The starting design is a 67-residue minibinder that lays its first helix against a helix of the target and pairs its fourth strand with a target strand. That target is 3-hydroxyacyl-[acyl-carrier-protein] dehydratase from Mucilaginibacter.

Target: MLKDSLYTVNALKHADQQIEAMLVLHPGHAIFKGHYPTQPVLPGACMLQMIKEVLEQALDRQLQLIKAGQIKFLNMIDPEKNAEVGMLIKYIPEDNLLKVTATLTTADGAACKLQGMFQLN

Starting design: MTQEEFDYFLEILAKIMGAEIISKNLDQEKGVGIAYFRRKNEIFEVVIIEYPDGSLEVFLDLVYTRN

Predicted complex (target, then binder):
Amino acid sequence: MLKDSLYTVNALKHADQQIEAMLVLHPGHAIFKGHYPTQPVLPGACMLQMIKEVLEQALDRQLQLIKAGQIKFLNMIDPEKNAEVGMLIKYIPEDNLLKVTATLTTADGAACKLQGMFQLN
Amino acid sequence: MTQEEFDYFLEILAKIMGAEIISKNLDQEKGVGIAYFRRKNEIFEVVIIEYPDGSLEVFLDLVYTRN
Repeated sequence: MLKDSLYTVNALKHADQQIEAMLVLHPGHAIFKGHYPTQPVLPGACMLQMIKEVLEQALDRQLQLIKAGQIKFLNMIDPEKNAEVGMLIKYIPEDNLLKVTATLTTADGAACKLQGMFQLN
Repeated sequence: MTQEEFDYFLEILAKIMGAEIISKNLDQEKGVGIAYFRRKNEIFEVVIIEYPDGSLEVFLDLVYTRN
């Protein structure tokens, strides 16, 4: 779990099957020391984990990703330059599944876009 | 993307999916990675494409289910 370790959720609004969150990265986290001597970078895998964790918090349910039609990692996030990350998640429940779109953004633009399906546990 | 980055990405993705990595292969010159994951009786294919501008695109799909 990366929440409250790699990042904190500074604001979260959940309404109408839409979640808007503002996240703050912790540049001193050990992950950044191992990710590049010259420039820290938030790994794309961490962005996916952050989406999952925020969605789980907002729904108070455990989820597993079971399909992604597309996951794009568009821009690197340097936590020392862009510690604030905006997250927008929209979801449509279909029985025991959620059809999810998610976008992570910084001042430099979109960093990650996900279109996929999660399974409720 | 390096082998280490590929391995780390797949490790986290497998945990997000509740799955185990069955196989993985990275062609660094072509910028293409392919992996297969197993969750129970389901097999998933993961394809990672790295573009010249450094961006990544990842495809994840169920490719086999045993009834």

The binder's Phe9, Ile16, Val58 and Leu60 cover a largely nonpolar target surface that includes Leu48, Leu65, Ile71 and Phe73. All structures and binding outcomes here are computed, not measured. Each candidate is compared with its parent, the best design so far.

What happens if we change the binder's aspartate 61, which grazes target Lys67, to tryptophan?

Result: Predicted affinity decreases. The tryptophan finds no steady partner, while binder Arg39 loses its hydrogen bonds to target Gln64 and Gln119, suggesting that the bulky ring disturbs its neighbours.

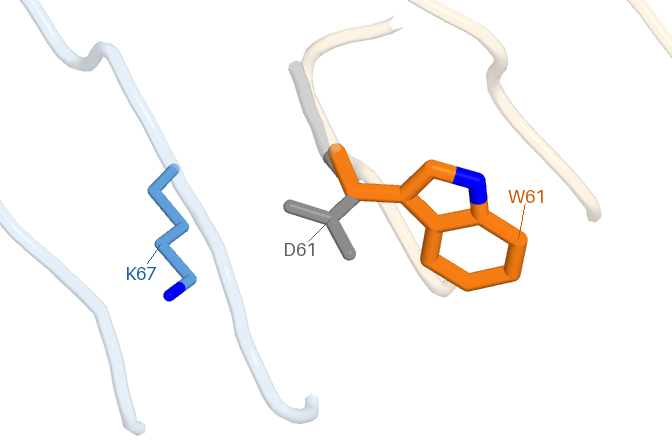
Aspartate 61 to tryptophan near target Lys67, with the old side chain gray, the new one orange and target residues blue. Each close-up shows one of several predicted models, with close polar atoms joined by dashes; the discussion ignores those that don't recur across predictions.

How about phenylalanine 9 to threonine, methionine 17 to aspartate and leucine 60 to lysine? Phe9 rests on target Gly44, Ala45, Leu48 and Phe73, and the other two meet target Leu65.

Result: The predicted loss is large, with no reliable placement of the binder. Making these nonpolar contacts polar probably undermines the interface core.

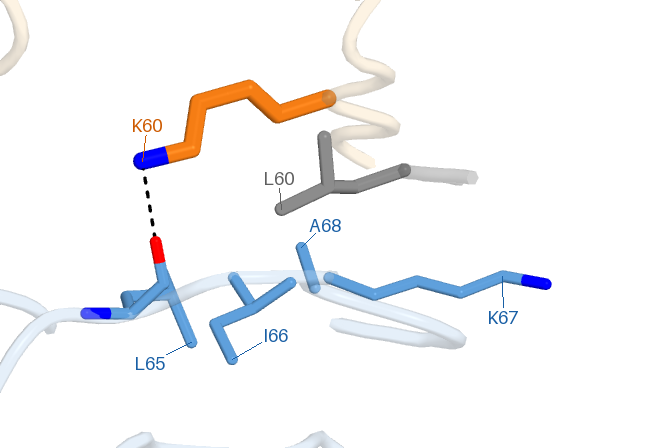
Leucine 60 to lysine beside target Leu65, Ile66, Lys67 and Ala68.

What follows from glutamate 5 to glutamine, tyrosine 8 to isoleucine, valine 58 to glutamate and phenylalanine 59 to leucine? On the target, Glu5 hydrogen-bonds to Tyr36, Tyr8 touches Pro43, Val58 lies against Ile71 and Phe73, and Phe59 skims Ala68 and Gly69.

Result: Predicted affinity falls sharply, and no convincing complex forms. Burying a charge at position 58 is a plausible cause, though that edit is not tested alone.

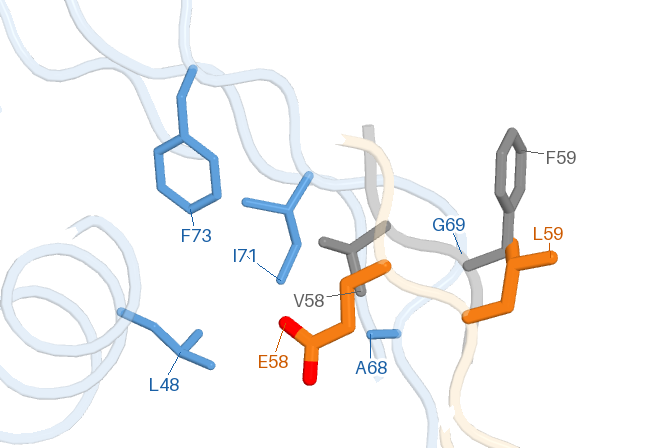
Valine 58 to glutamate and phenylalanine 59 to leucine, with target Ala68, Gly69, Ile71 and Phe73.

Does isoleucine 34 to valine matter, at a second-strand binder position with no steady target contact?

Result: Predicted binding is essentially unchanged, and the parent stays. Valine likewise makes no lasting contact, which probably explains the indifference.

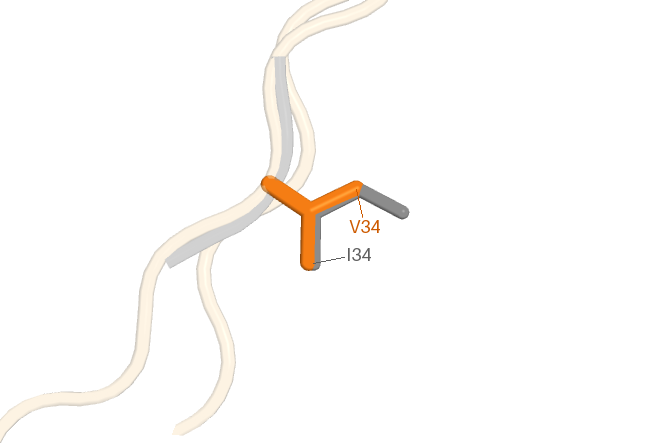
Isoleucine 34 to valine, with no target residue close enough to show.

What do you expect from tyrosine 8 to histidine, phenylalanine 9 to tryptophan, isoleucine 16 to methionine and glutamate 57 to leucine? The aromatic pair sits around target Pro43 and Ala45, Ile16 meets target Leu48, Gln49, Lys52 and Leu65, and Glu57 contacts target Gln70 and Lys72.

Result: This candidate is predicted to bind far more weakly, and its position is uncertain. Tryptophan may be too large for the Phe9 site, but the edits cannot be separated.

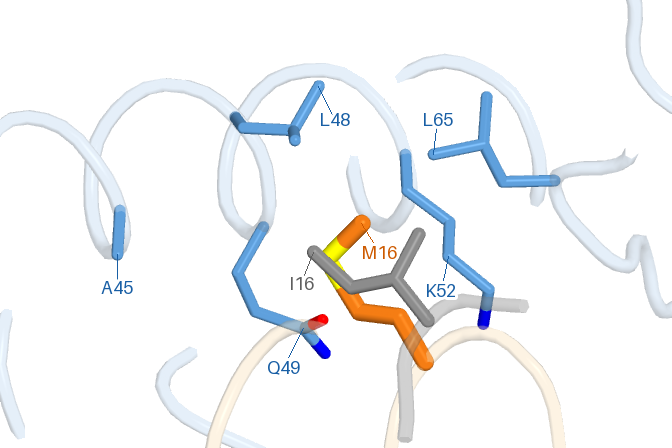
Isoleucine 16 to methionine among target Leu48, Gln49, Lys52 and Leu65.

Where do glutamate 5 to methionine, leucine 13 to phenylalanine, arginine 39 to glutamate and glutamate 57 to leucine take us? Leu13 brushes target Leu48 and Leu65. The others hydrogen-bond to the target: Glu5 to Tyr36, Arg39 to Gln64 and Gln119, and Glu57 to Gln70.

Result: They bring a predicted loss. Phe13 reaches target Leu48, and binder Glu39 and Glu42 form salt bridges with target Lys67. However, those hydrogen bonds vanish, as does the backbone bond from binder Ile16 to target Leu65, apparently outweighing the additions.

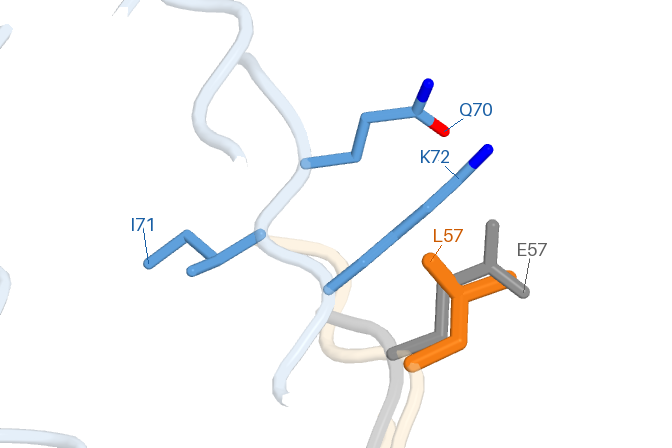
Glutamate 57 to leucine beside target Gln70, Ile71 and Lys72.

What about arginine 39 to lysine, leucine 56 to glutamine and glutamate 57 to aspartate? Arg39 reaches target Gln64 and Gln119, Leu56 pairs its backbone with target Phe73, and Glu57 lies against target Gln70 and Lys72.

Result: Predicted affinity increases greatly, and this becomes the parent. Lys39 keeps the Gln64 bond, Gln56 preserves the pairing, and Asp57 forms a salt bridge with Lys72. The shorter acid may position its charge better, although the gain belongs to the edits together.

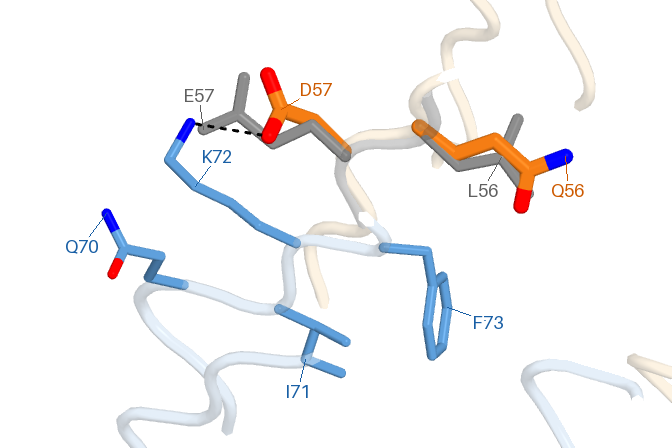
Leucine 56 to glutamine and glutamate 57 to aspartate along target Gln70 through Phe73.

How does this parent take glycine 18 to asparagine, valine 58 to leucine and leucine 60 to glutamine? Gly18 hardly reaches target Gln64, Val58 touches target Ile71 and Phe73, and Leu60 spans target Leu65 through Ala68.

Result: The candidate is predicted to bind much more weakly. Asn18 meets Gln64 and the strand pairing survives, but Leu58 loses Phe73 and Gln60 loses Leu65 and Ile66. Backbone bonds seem insufficient without well-fitted nonpolar side chains.

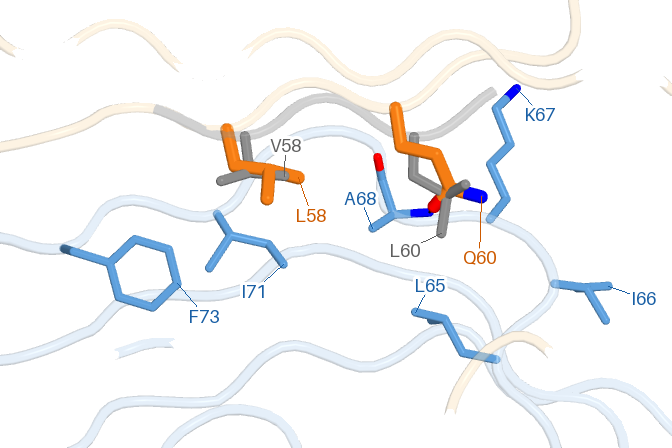
Leucine 60 to glutamine and valine 58 to leucine, with target Leu65, Ile66, Ile71 and Phe73.

What if the only edit is glutamate 5 to histidine, where the binder hydrogen-bonds to target Tyr36?

Result: Predicted affinity drops. His5 keeps that bond and adds contact with target His35, but binder Asp57 loses its salt bridge to target Lys72. The distant loss may cost more than the local contact gains.

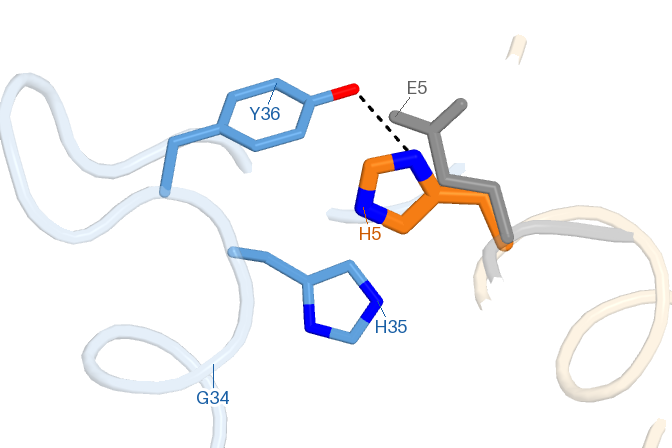
Glutamate 5 to histidine near target Gly34, His35 and Tyr36.

How would you judge isoleucine 12 to alanine, methionine 17 to isoleucine and phenylalanine 59 to isoleucine? On the target, Ile12 touches Ala45, Met17 touches Leu65, and Phe59 skims Ala68 and Gly69.

Result: A large predicted loss follows. Those contacts persist and the binder backbone gains bonds to target Gln64, but binder Lys39 releases Gln64 and binder Ile16 loses its backbone bond to Leu65. The helix end may be seated less well.

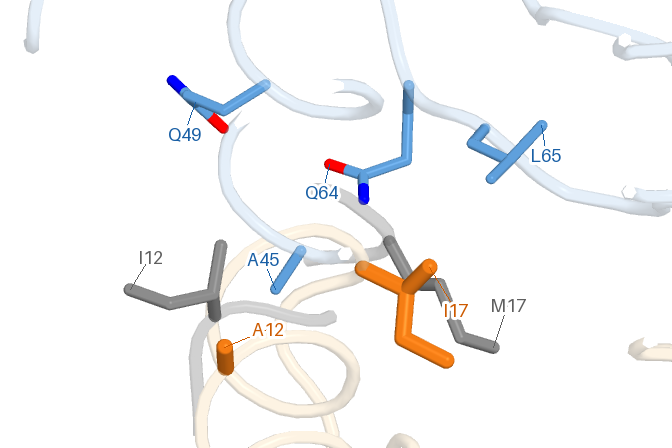
Methionine 17 to isoleucine and isoleucine 12 to alanine, with target Ala45, Gln49, Gln64 and Leu65.

And isoleucine 12 to tryptophan alone, at that same contact with target Ala45?

Result: Predicted affinity decreases steeply. The ring additionally reaches target Leu2 and Gln49, yet binder Ile16 again loses its backbone bond to target Leu65. The extra bulk probably shifts the helix.

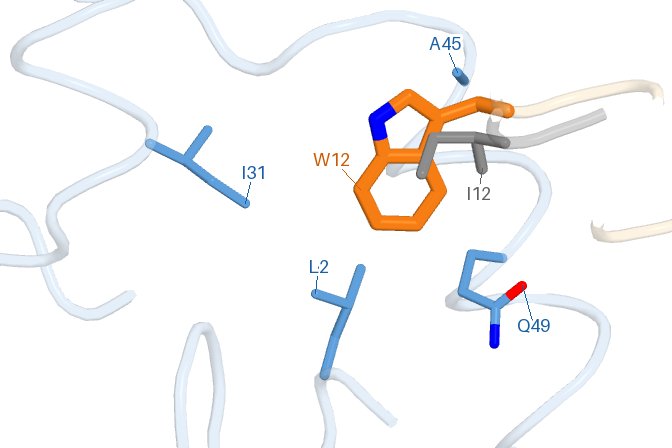
Isoleucine 12 to tryptophan among target Leu2, Ile31, Ala45 and Gln49.

What does tyrosine 8 to leucine do? In this parent, the ring lies against target His35, Pro43 and Cys46.

Result: The candidate is predicted to bind more weakly. Leucine retains only Pro43, suggesting that this patch needs the breadth of a ring.

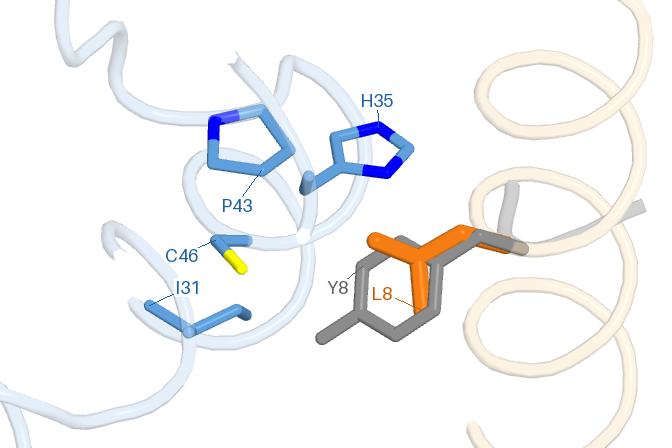
Tyrosine 8 to leucine near target Ile31, His35, Pro43 and Cys46.

What comes of glutamate 5 to lysine, glycine 18 to asparagine, serine 55 to aspartate and glutamine 56 to asparagine? Glu5 bonds to target Tyr36 and Gln56 pairs with target Phe73, while Gly18 grazes target Gln64 and Ser55 grazes target Phe73 and Leu74.

Result: The predicted loss is severe. With no trustworthy bound arrangement, contacts cannot tell us which edit is responsible.

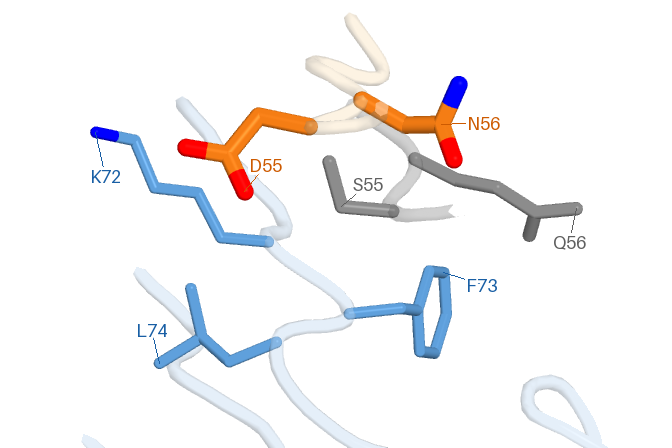
Glutamine 56 to asparagine and serine 55 to aspartate beside target Lys72, Phe73 and Leu74.

Does glutamate 42 to lysine matter, reversing a charge on the binder's third strand that has no steady target partner?

Result: This candidate is predicted to bind more tightly and becomes the parent. Lys42 has no steady partner either, so the contacts do not explain the gain.

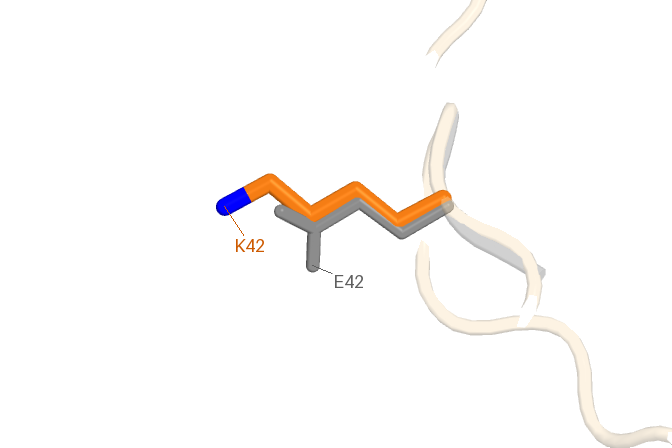
Glutamate 42 to lysine, with no target residue close enough to show.

What happens with isoleucine 12 to glutamate, isoleucine 21 to leucine, serine 55 to threonine and tyrosine 64 to alanine? Ile12 rests on target Ala45, Ser55 brushes target Phe73 and Leu74, and the other two make no lasting target contact.

Result: There is a predicted gain, and all four edits carry forward. Glu12 still touches Ala45 and Thr55 settles against Leu74, though binder Ile16 loses target Lys52. Threonine's extra methyl group may help, but its effect is not isolated.

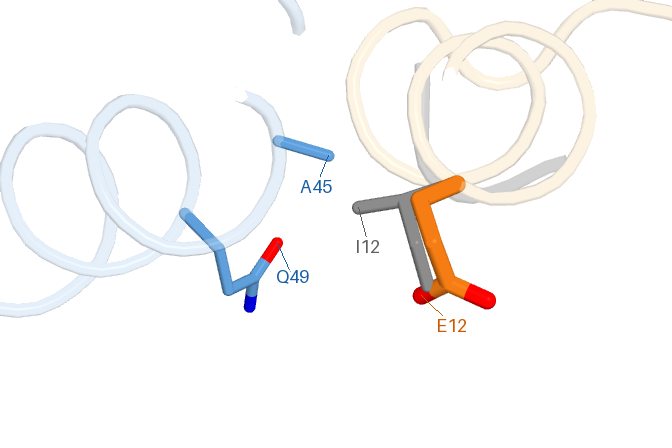
Isoleucine 12 to glutamate near target Ala45 and Gln49.

What about aspartate 57 to asparagine, where the binder forms a salt bridge with target Lys72?

Result: Predicted affinity decreases, so the parent stays. Asn57 only grazes target Ile71 and Lys72. Since the two side chains are similar in size, the missing charge is the likely cause.

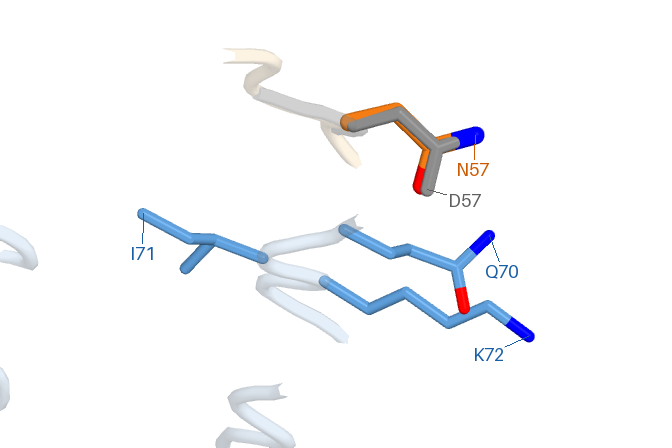
Aspartate 57 to asparagine beside target Gln70, Ile71 and Lys72.

The best design overall carries Glu12, Leu21, Lys39, Lys42, Thr55, Gln56, Asp57 and Ala64. It is predicted to bind far more tightly than the start, with a confidently modelled interface.

Final design: MTQEEFDYFLEELAKIMGAELISKNLDQEKGVGIAYFRKKNKIFEVVIIEYPDGTQDVFLDLVATRN

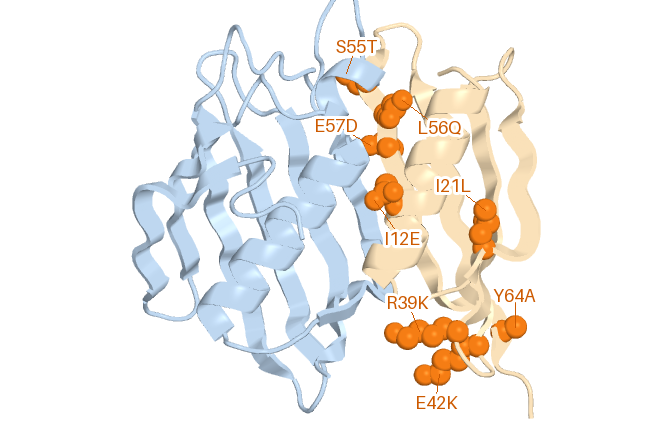
The final complex, with the target pale blue, the binder pale orange and side chains that differ from the start as orange spheres.

So what does this target want? The predictions favor a nonpolar binder core of Phe9, Ile16, Val58 and Leu60, with the backbones of binder residues 16, 56, 58 and 60 bonded to target Leu65, Phe73, Ile71 and Ala68, respectively. Around that core, they favor a short acid at binder position 57 for target Lys72, tyrosine at 8 for target His35 and Pro43, and glutamate at 5 for target Tyr36. Aspartate at 61 ends up in a salt bridge with target Lys67. Lysine at 42 helps for unclear reasons, while lysine at 39 and threonine at 55 are supported only as parts of combined edits.

The predictions argue against tryptophan at binder positions 12 and 61, against neutralizing Asp57 and, on the evidence of combined edits, against polar or charged side chains in the core. Extra contacts are a poor trade when they cost the backbone bond at the end of the binder's helix.